# What Makes a Better Binder for Ribosomal Protein uS5? A Question-and-Answer Study

The target is the small ribosomal subunit protein uS5 from Bacteria candidate phyla, a component of the ribosome's small subunit; the sequence shown may be one domain of it. The binder is a 78-residue minibinder. Structures and outcomes alike are computed, not measured: each design's complex is predicted, then judged at its interface.

Target sequence: MPRERQSNKSKLKPEYDSRVLDLARVTKVTGGGKTLRFRAVVAVGNKKGRVGLGVAKGKDVQQAIEKATRSANRHILTIPVVENTIPHETYAKFGPAKVLLKPQGRGLGLVAGGVVRIICSLGGIKDVSSKLISRSRNKLNIAQATIEALKKLKVKS

Starting design: HPEEALERLLEKIFELLFQFKEFLKFFFSELKFIREDARKNGEGVTRSEFRILFEIFVDFVRSLIKELREEIEKFLEQ

Predicted structure:
């Protein structure tokens, strides 16, 4: 039951990696009662400026991950990565999660933790500083805040 | 009916064990992917990937224990 890894290489098609950022047991409330479901948060990226985030629920772990991965592939964001970093500072919040991203000098590395570091790496950002300003530890909220911050990036002129 | 209450508790325990077994399949699969990508991703990213996976593991186990504790409480109130 391991998920399939995309190993097909094409000169015309970018290779996407995926990572599970969160997996949790959740209760789905329906009109007739409560059922156990699994929620997965998956990030995908080509390390060349494209990254996606997907969230989905499934009846079991594998289904949740497969659905979340498909969702991530349908919500790809193009990041203006310049010289392995971002063009300017950006900030976003999602619920209680607040993420600040700052450009970092060449070769100073990816100074970020947890979910933020993984998303930036998948997008091909090698030099960035991040700060999780809030005390939220909800990985979904942090991931979404990171995506929202990345959406705000603009290429100069 | 203590026998019926015990049967319900045992059925719940089996369900939770099955869920944990499925989670372990995922857990070891993710460990494999993280290890295979370690050279490509570098030490810092790889460490973050392992940390996140461990956090998922701890939270999953806590959720299972919480549900088991609730079912034991129901059993003791029967």
């Amino acid at each position: 039951m391991p998920r399939e890894r995309q190993s097909n290489k094409s000169k015309l098609k970018p290779e996407y990696d995926s990572r599970v950022l969160d997996l949790a047991r959740v209760t789905k409330v329906t009109g007739g009662g409560k059922t156990l479901r699994f929620r997965a948060v998956v990030a995908v990226g080509n390390k060349k400026g494209r990254v996606g985030l997907g969230v989905a629920k499934g009846k079991d772990v594998q289904q949740a991950i497969e659905k979340a991965t498909r969702s991530a592939n349908r919500h790809i964001l193009t990041i203006p990565v310049v010289e392995n970093t971002i063009p300017h500072e950006t900030y976003a919040k999602f619920g209680p999660a607040k993420v600040l991203l700052k450009p970092q000098g060449r070769g100073l590395g990816l100074v970020a933790g947890g979910v933020v570091r993984i998303i930036c790496s998948l997008g091909g950002i090698k030099d960035v500083s991040s700060k999780l300003i809030s005390r939220s530890r909800n990985k979904l909220n942090i991931a979404q805040a990171t995506i929202e911050a990345l959406k705000k990036l603009k290429v100069k002129s | 009916h203590p026998e019926e209450a015990l049967e319900r508790l045992l059925e719940k325990i089996f369900e939770l064990l099955f869920q944990f077994k499925e989670f372990l399949k995922f857990f070891f699969s993710e460990l494999k992917f993280i290890r295979e990508d370690a050279r490509k991703n570098g030490e810092g990213v790889t460490r973050s990937e392992f940390r996140i996976l461990f956090e998922i593991f701890v939270d999953f186990v806590r959720s299972l224990i919480k549900e088991l504790r609730e079912e034991i409480e129901k059993f003791l109130e029967q």

In the predicted complex, two binder helices lie against the target. On helix 1, Phe23 and Phe26 pack on target residues including Val20, Leu23, Val61 and Ile65, while Glu30, Asp37 and Lys40 form salt bridges with target Arg3, Arg19 and Asp17. On helix 2, Ile52 and Ile56 cover target Leu21, Asp22 and Leu23, and Phe60, Ser63 and Glu67 gather around target Arg25. This design is the first baseline. Each design below alters the current baseline, and its changes are kept only if it ranks higher.

## 1. Glu30 to His

Q: Glu30, on helix 1, forms a salt bridge with target Arg3 and packs on target Val20. What happens when it becomes His?

A: The design ranks lower, so the baseline keeps Glu30. His30 still packs on Val20, but the salt bridge is gone. A likely reason is that His, at most weakly charged, cannot replace a full negative charge beside Arg3.

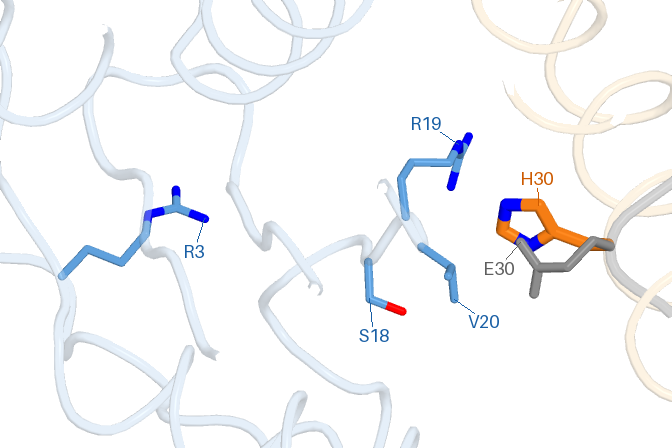
Close-up of binder change Glu30 to His, old side chain gray, new one orange, with target Arg3, Ser18, Arg19 and Val20 in blue. Dashes in these pictures mark polar contacts in a single prediction; the text counts only contacts that most of the models share.

## 2. Asp37 to Lys, Ser48 to Ala, Glu49 to Gln, Phe50 to Leu

Q: Asp37 and Glu49 both form salt bridges with target Arg19, and Glu49 also packs on target Ile118. Ser48 hydrogen-bonds to target Arg117, while Phe50 has no steady target contact. How do the four changes fare together?

A: Predicted binding is about level with the baseline, which stays as it was. Lys37 makes no steady contact, Ala48 packs on Arg117 and Ile118, Gln49 keeps only the Ile118 packing, and Leu50 still touches nothing steadily. The new packing may offset the lost polar contacts, but the group cannot show what each change does.

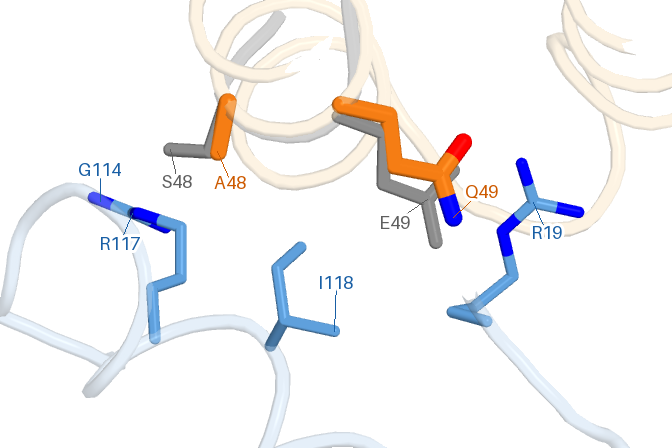
Close-up of binder changes Ser48 to Ala and Glu49 to Gln, with target Arg19, Gly114, Arg117 and Ile118.

## 3. Val45 to Ala

Q: Val45, on helix 2, packs on target Arg117 and Ser121. Can the smaller Ala do its job?

A: This is a much poorer predicted binder, and Val45 stays in the baseline. Ala45 reaches Arg117 but not Ser121, and nearby the hydrogen bond from binder Asn41 to target Lys47 disappears. The smaller side chain probably fills too little of the space here.

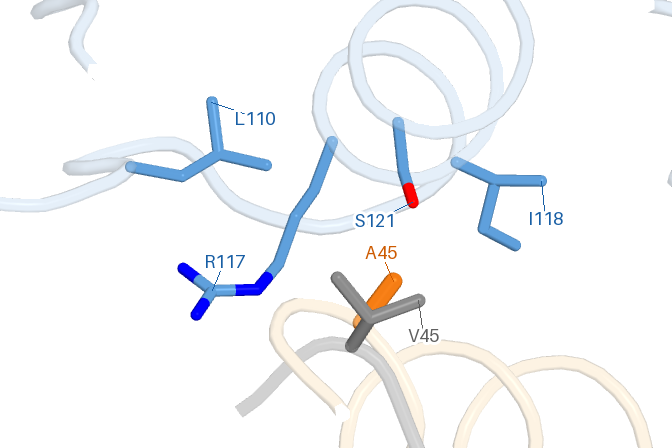
Close-up of binder change Val45 to Ala, with target Leu110, Arg117, Ile118 and Ser121.

## 4. Ile56 to Ala

Q: Ile56, on helix 2, packs on target Asp22 and Leu23. What does trimming it to Ala do?

A: The change is computed to be strongly unfavorable, and the baseline holds. The prediction no longer places the binder reliably, so no new contacts can be read. Losing greasy bulk beside Leu23 is a plausible cause.

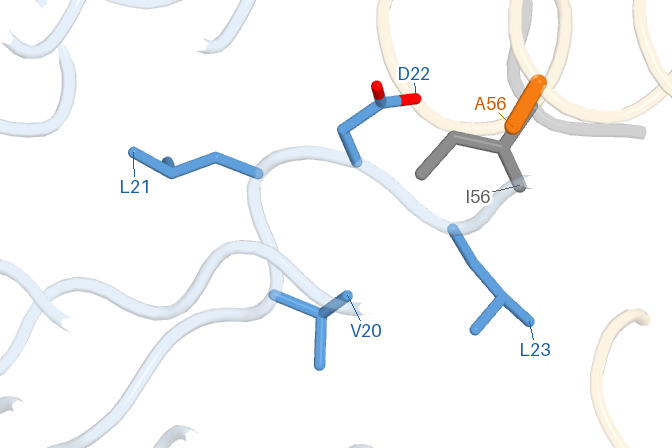
Close-up of binder change Ile56 to Ala, with target Val20, Leu21, Asp22 and Leu23.

## 5. Lys40 to Ser

Q: Lys40, near the end of helix 1, forms a salt bridge with target Asp17. What if a short, uncharged Ser takes its place?

A: The two designs rank about equally, and the baseline keeps Lys40. Ser40 loses the salt bridge and makes only slight contact with target Lys47. The charge pair with Asp17 therefore seems to add little to the predicted binding.

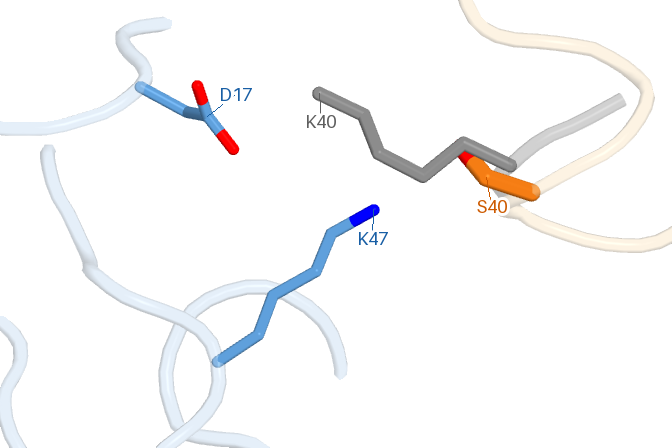
Close-up of binder change Lys40 to Ser, with target Asp17 and Lys47.

## 6. Gln19 to Arg, Lys25 to Gln, Asp37 to Glu, Ser48 to Thr

Q: Gln19 hydrogen-bonds to target Arg25 and packs on target Leu36 and Phe38. Lys25 only grazes target Met1, Asp37 pairs with target Arg19, and Ser48 hydrogen-bonds to target Arg117. What do these four changes do in combination?

A: Expected to be a far weaker binder, this design leaves the baseline untouched. It has no dependable predicted placement, so its contacts are unknown. Arg19 would bring positive charge towards target Arg25, a possible problem, though the blame cannot be assigned within the group.

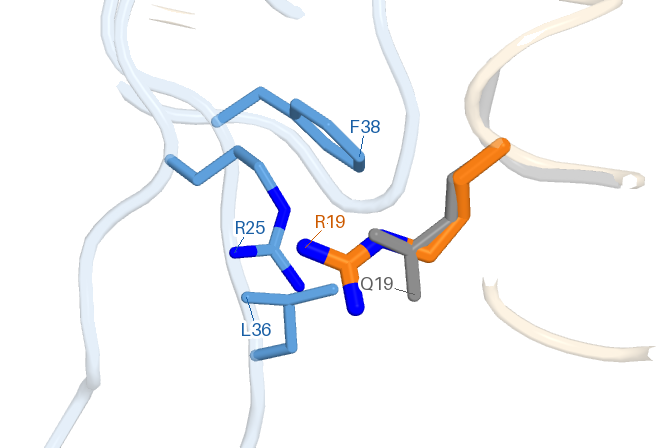
Close-up of binder change Gln19 to Arg, the variant laid onto the earlier design's pose, with target Arg25, Leu36 and Phe38.

## 7. Ile56 to Trp

Q: Ile56 packs on target Asp22 and Leu23. Does a much larger aromatic side chain suit the same spot?

A: It ranks far lower, and Ile56 remains. Again the predicted pose is too uncertain to yield contacts. Since Ala also fares badly here, the site probably has limited room as well as a need for bulk.

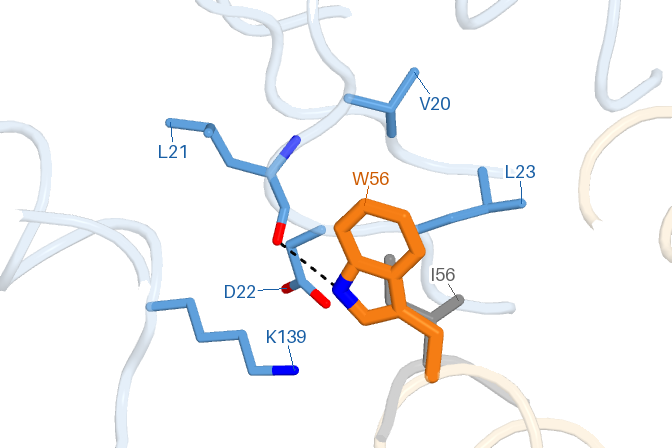
Close-up of binder change Ile56 to Trp, with target Val20, Leu21, Asp22, Leu23 and Lys139.

## 8. Gln19 to Lys

Q: Gln19 hydrogen-bonds to target Arg25 and packs on target Leu36 and Phe38. How does Lys fare there by itself?

A: Predicted binding is far weaker, so Gln19 is retained. The model gives no trustworthy pose from which to read contacts. Repulsion between Lys19 and target Arg25, both positive, is the likeliest simple explanation.

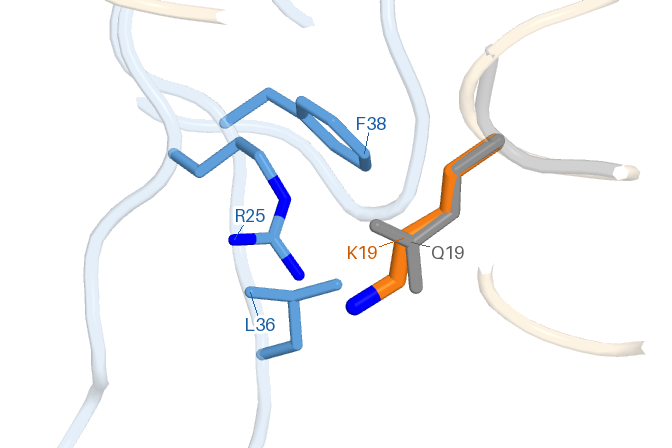
Close-up of binder change Gln19 to Lys, the variant laid onto the earlier design's pose, with target Arg25, Leu36 and Phe38.

## 9. Ile52 to Asn

Q: Ile52, on helix 2, packs on target Leu21, Gly114, Ile118 and Lys139. What follows when this greasy residue becomes polar Asn?

A: The design ranks higher and becomes the new baseline, carrying Asn52 forward. Asn52 hydrogen-bonds to the backbone of target Leu21 and to target Lys139, and still packs on Ile118. Those polar partners probably repay the lost packing, including some at binder Phe33, Val45 and Glu55.

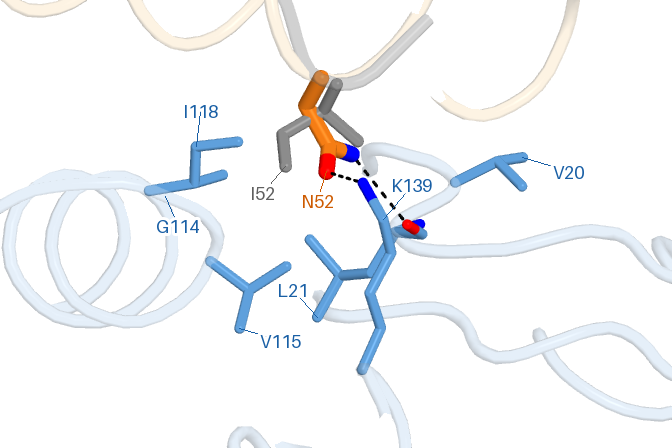
Close-up of binder change Ile52 to Asn, with target Val20, Leu21, Gly114, Val115, Ile118 and Lys139.

## 10. Glu49 to Asp

Q: In the Asn52 baseline, Glu49 forms a salt bridge with target Arg19 and packs on target Ile118. Asp has the same charge on a shorter side chain; is that enough?

A: Predicted to bind much more weakly, the Asp49 design is set aside. Asp49 keeps the salt bridge but loses the packing on Ile118, and the salt bridges of binder Asp37 and Lys40 vanish too. The shorter side chain probably cannot cover Ile118, so charge alone does not suffice.

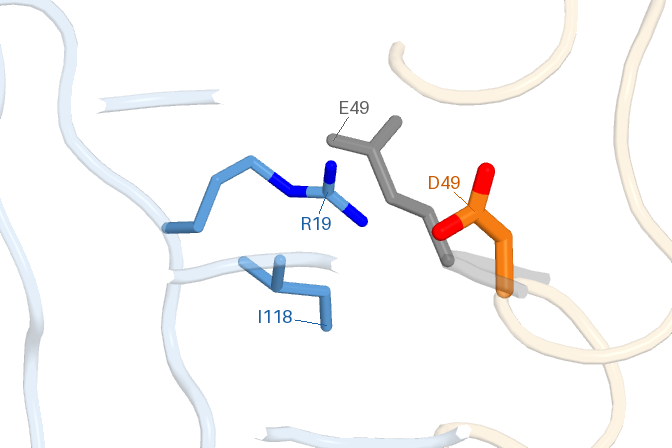
Close-up of binder change Glu49 to Asp, with target Arg19 and Ile118.

## 11. Val45 to Leu, Ile56 to Thr, Ser63 to Arg, Glu67 to Asp

Q: Val45 packs on target Ser121, and Ile56 on target Asp22 and Leu23. Ser63 hydrogen-bonds to target Arg25 through both backbone and side chain, and Glu67 forms a salt bridge with the same Arg25. What becomes of the design when all four change?

A: It ranks far lower, and none of the changes is kept. No reliable pose emerges, so the new contacts cannot be described. Arg63 would add positive charge near Arg25, which may hurt, but the four effects cannot be separated.

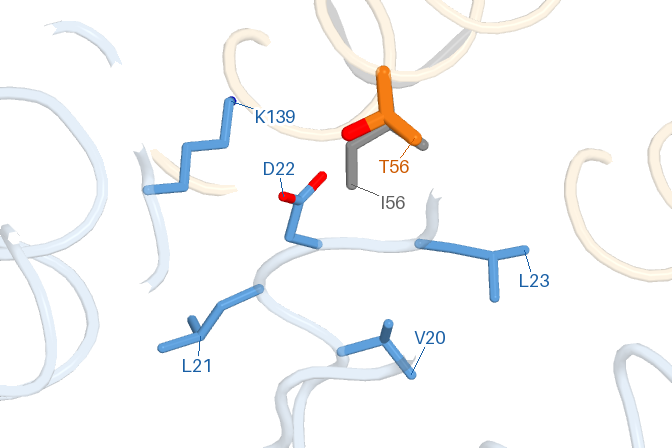
Close-up of binder change Ile56 to Thr, the variant laid onto the earlier design's pose, with target Val20, Leu21, Asp22, Leu23 and Lys139.

## 12. Ser48 to Asp

Q: In the current baseline, Ser48 makes only light contact with target Arg117 and Ile118. Would a negative charge facing Arg117 help?

A: The change is computed to be unfavorable, and Ser48 stays. Asp48 does gain a salt bridge with Arg117 and packs on it. Meanwhile, Lys40 loses its salt bridge with target Asp17 and Glu30 its packing on target Val20. These contacts do not fully explain the result; a local gain simply is not matched by the whole interface.

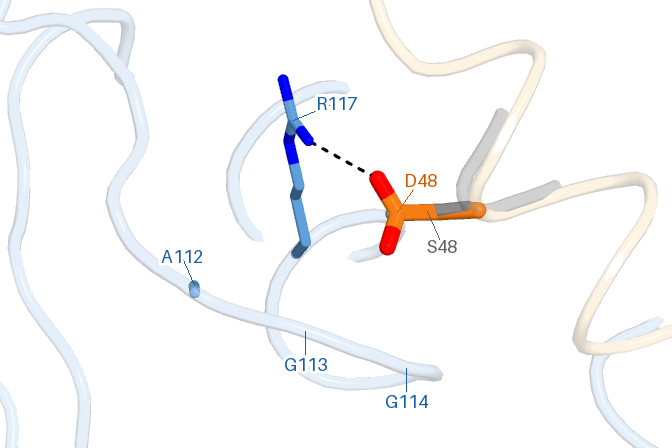
Close-up of binder change Ser48 to Asp, with target Ala112, Gly113, Gly114 and Arg117.

## 13. Asn41 to Tyr

Q: Asn41, at the end of helix 1, hydrogen-bonds to target Lys47. What does a large aromatic residue do there?

A: A far poorer predicted binder results, and Asn41 is kept. Tyr41 packs on Lys47 without the hydrogen bond, while Lys40 loses its salt bridge with target Asp17 and Glu49 its packing on target Arg19. The bulkier ring may disturb its surroundings.

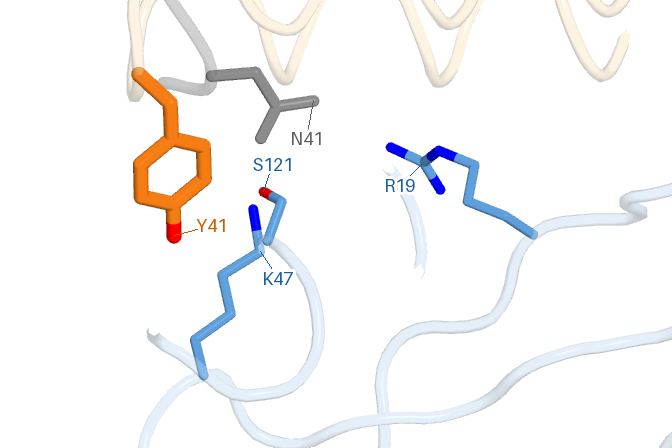
Close-up of binder change Asn41 to Tyr, with target Arg19, Lys47 and Ser121.

## 14. Glu30 to Trp, Phe33 to Asn, Val45 to Asp, Ser48 to Gly

Q: Glu30 packs on target Val20, Phe33 lightly touches target Arg19, Val45 packs on target Ser121, and Ser48 grazes target Arg117 and Ile118. How does the design cope with four changes here?

A: Predicted binding is much weaker, and the baseline does not move. The pose shifts: Trp30 still packs on Val20, Asp45 only brushes Arg19, and Asn33 and Gly48 have no steady contact. Less greasy surface at positions 33 and 45 may contribute, though no one change can be singled out.

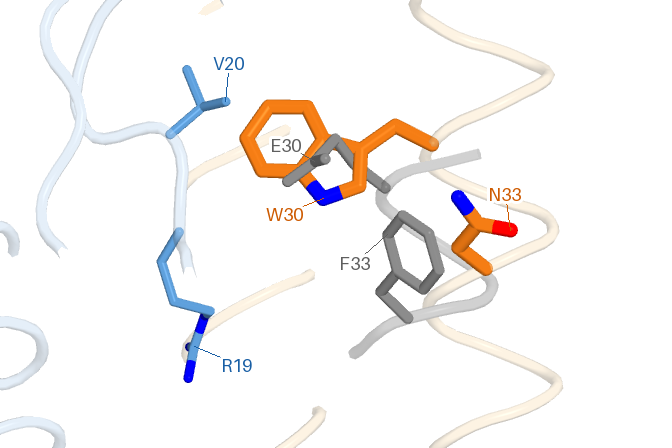
Close-up of binder changes Glu30 to Trp and Phe33 to Asn, with target Arg19 and Val20.

## 15. Phe26 to Gly

Q: Phe26, in the middle of helix 1, packs on target Val20, Leu23, Val61 and Ile65. What if its side chain is removed altogether?

A: The Gly26 design is expected to be a far weaker binder, so Phe26 stays. Only a faint contact with Val61 survives. Losing a large aromatic side chain from a greasy patch is the probable cause.

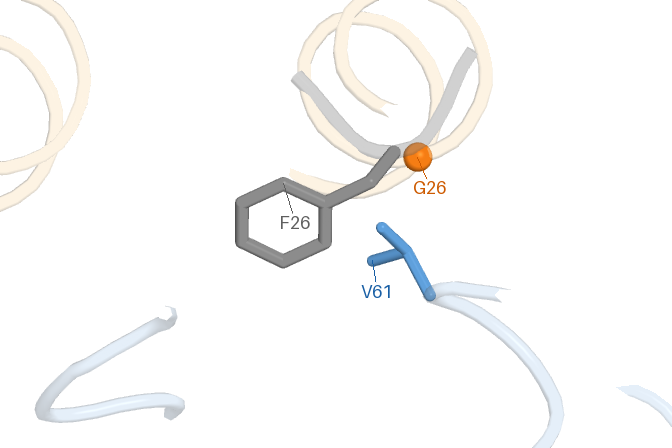
Close-up of binder change Phe26 to Gly, the old binder laid onto the new pose, with target Val61.

## 16. Glu15 to Ser, Glu22 to Gln, Phe27 to Tyr, Glu49 to Gln

Q: Glu15, Glu22 and Phe27 have no steady target contact, while Glu49 forms a salt bridge with target Arg19 and packs on target Ile118. What do these four changes bring?

A: Predicted binding is stronger, and all four changes join Asn52 in the new baseline. Gln22 packs on target Val61 and hydrogen-bonds to its backbone; Gln49 keeps the Ile118 packing without the salt bridge; Ser15 and Tyr27 remain without steady contact. Binder Glu30 now pairs with Arg19. The contacts at Gln22 may help, but the gain belongs to the group.

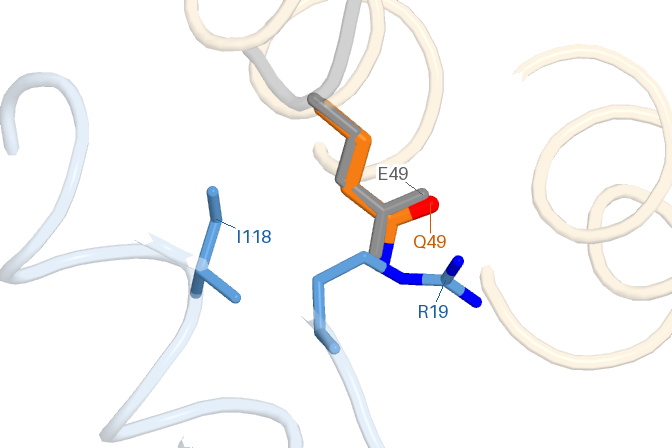
Close-up of binder change Glu49 to Gln, with target Arg19 and Ile118.

## 17. Ile56 to Asp

Q: Ile56 still packs on target Asp22 and Leu23. Can a charged side chain work there?

A: It ranks far lower, and the baseline keeps Ile56. The predicted placement is unreliable, leaving no contacts to read. Asp56 would put negative charge near target Asp22 and lose greasy contact with Leu23, a likely double penalty.

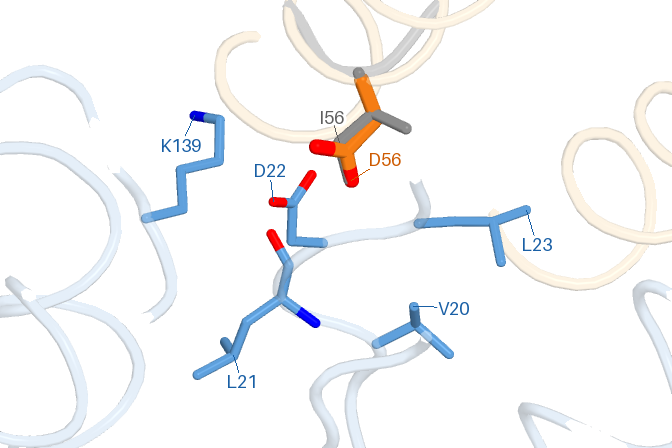
Close-up of binder change Ile56 to Asp, the variant laid onto the earlier design's pose, with target Val20, Leu21, Asp22, Leu23 and Lys139.

## The best design

The best-ranked design overall is the one from question 16. It ranks higher than the starting design and differs from it by Glu15 to Ser, Glu22 to Gln, Phe27 to Tyr, Glu49 to Gln and Ile52 to Asn.

Final design: HPEEALERLLEKIFSLLFQFKQFLKFYFSELKFIREDARKNGEGVTRSQFRNLFEIFVDFVRSLIKELREEIEKFLEQ

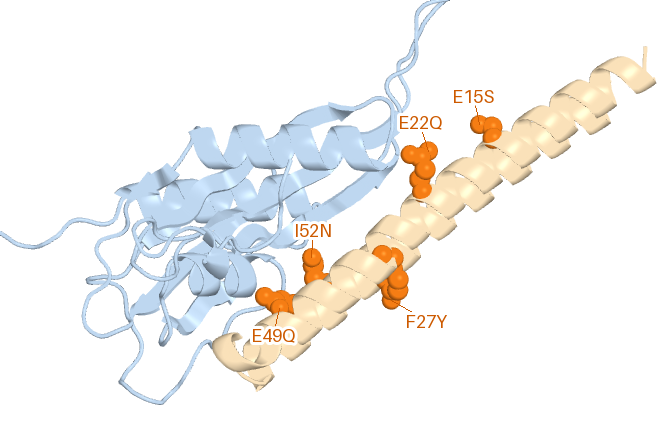
The whole final complex, target pale blue and binder pale orange, with the side chains that differ from the start as orange spheres.

## What this target wants from a binder

The predictions favor greasy side chains of the right size over the target's Val20, Leu23, Val61 and Ile65. Phe26 suits this patch, and Gly in its place does badly. Position 56, beside target Asp22 and Leu23, favors Ile: Ala, Trp and Asp each fail there in the models, and Thr appears only in a poor group. Position 45 favors Val over Ala, with Leu and Asp seen only in poor groups.

Polar residues matter where they find partners. Asn52, reaching target Leu21 and Lys139, is the clearest single gain. Asn41 is favored over Tyr beside target Lys47. Near target Arg25, Gln19 is favored and Lys is best avoided; Arg is doubtful, having been tried only in a group.

Charge needs more care. Glu30 is preferred to His near the target's arginines, yet Lys40 can become Ser at little predicted cost. At position 49, length seems to count: Asp is poor, while Gln is tolerated in one group and present in a better one. At position 48, Asp ranks lower despite its new salt bridge with target Arg117, a caution against judging a change by one added contact.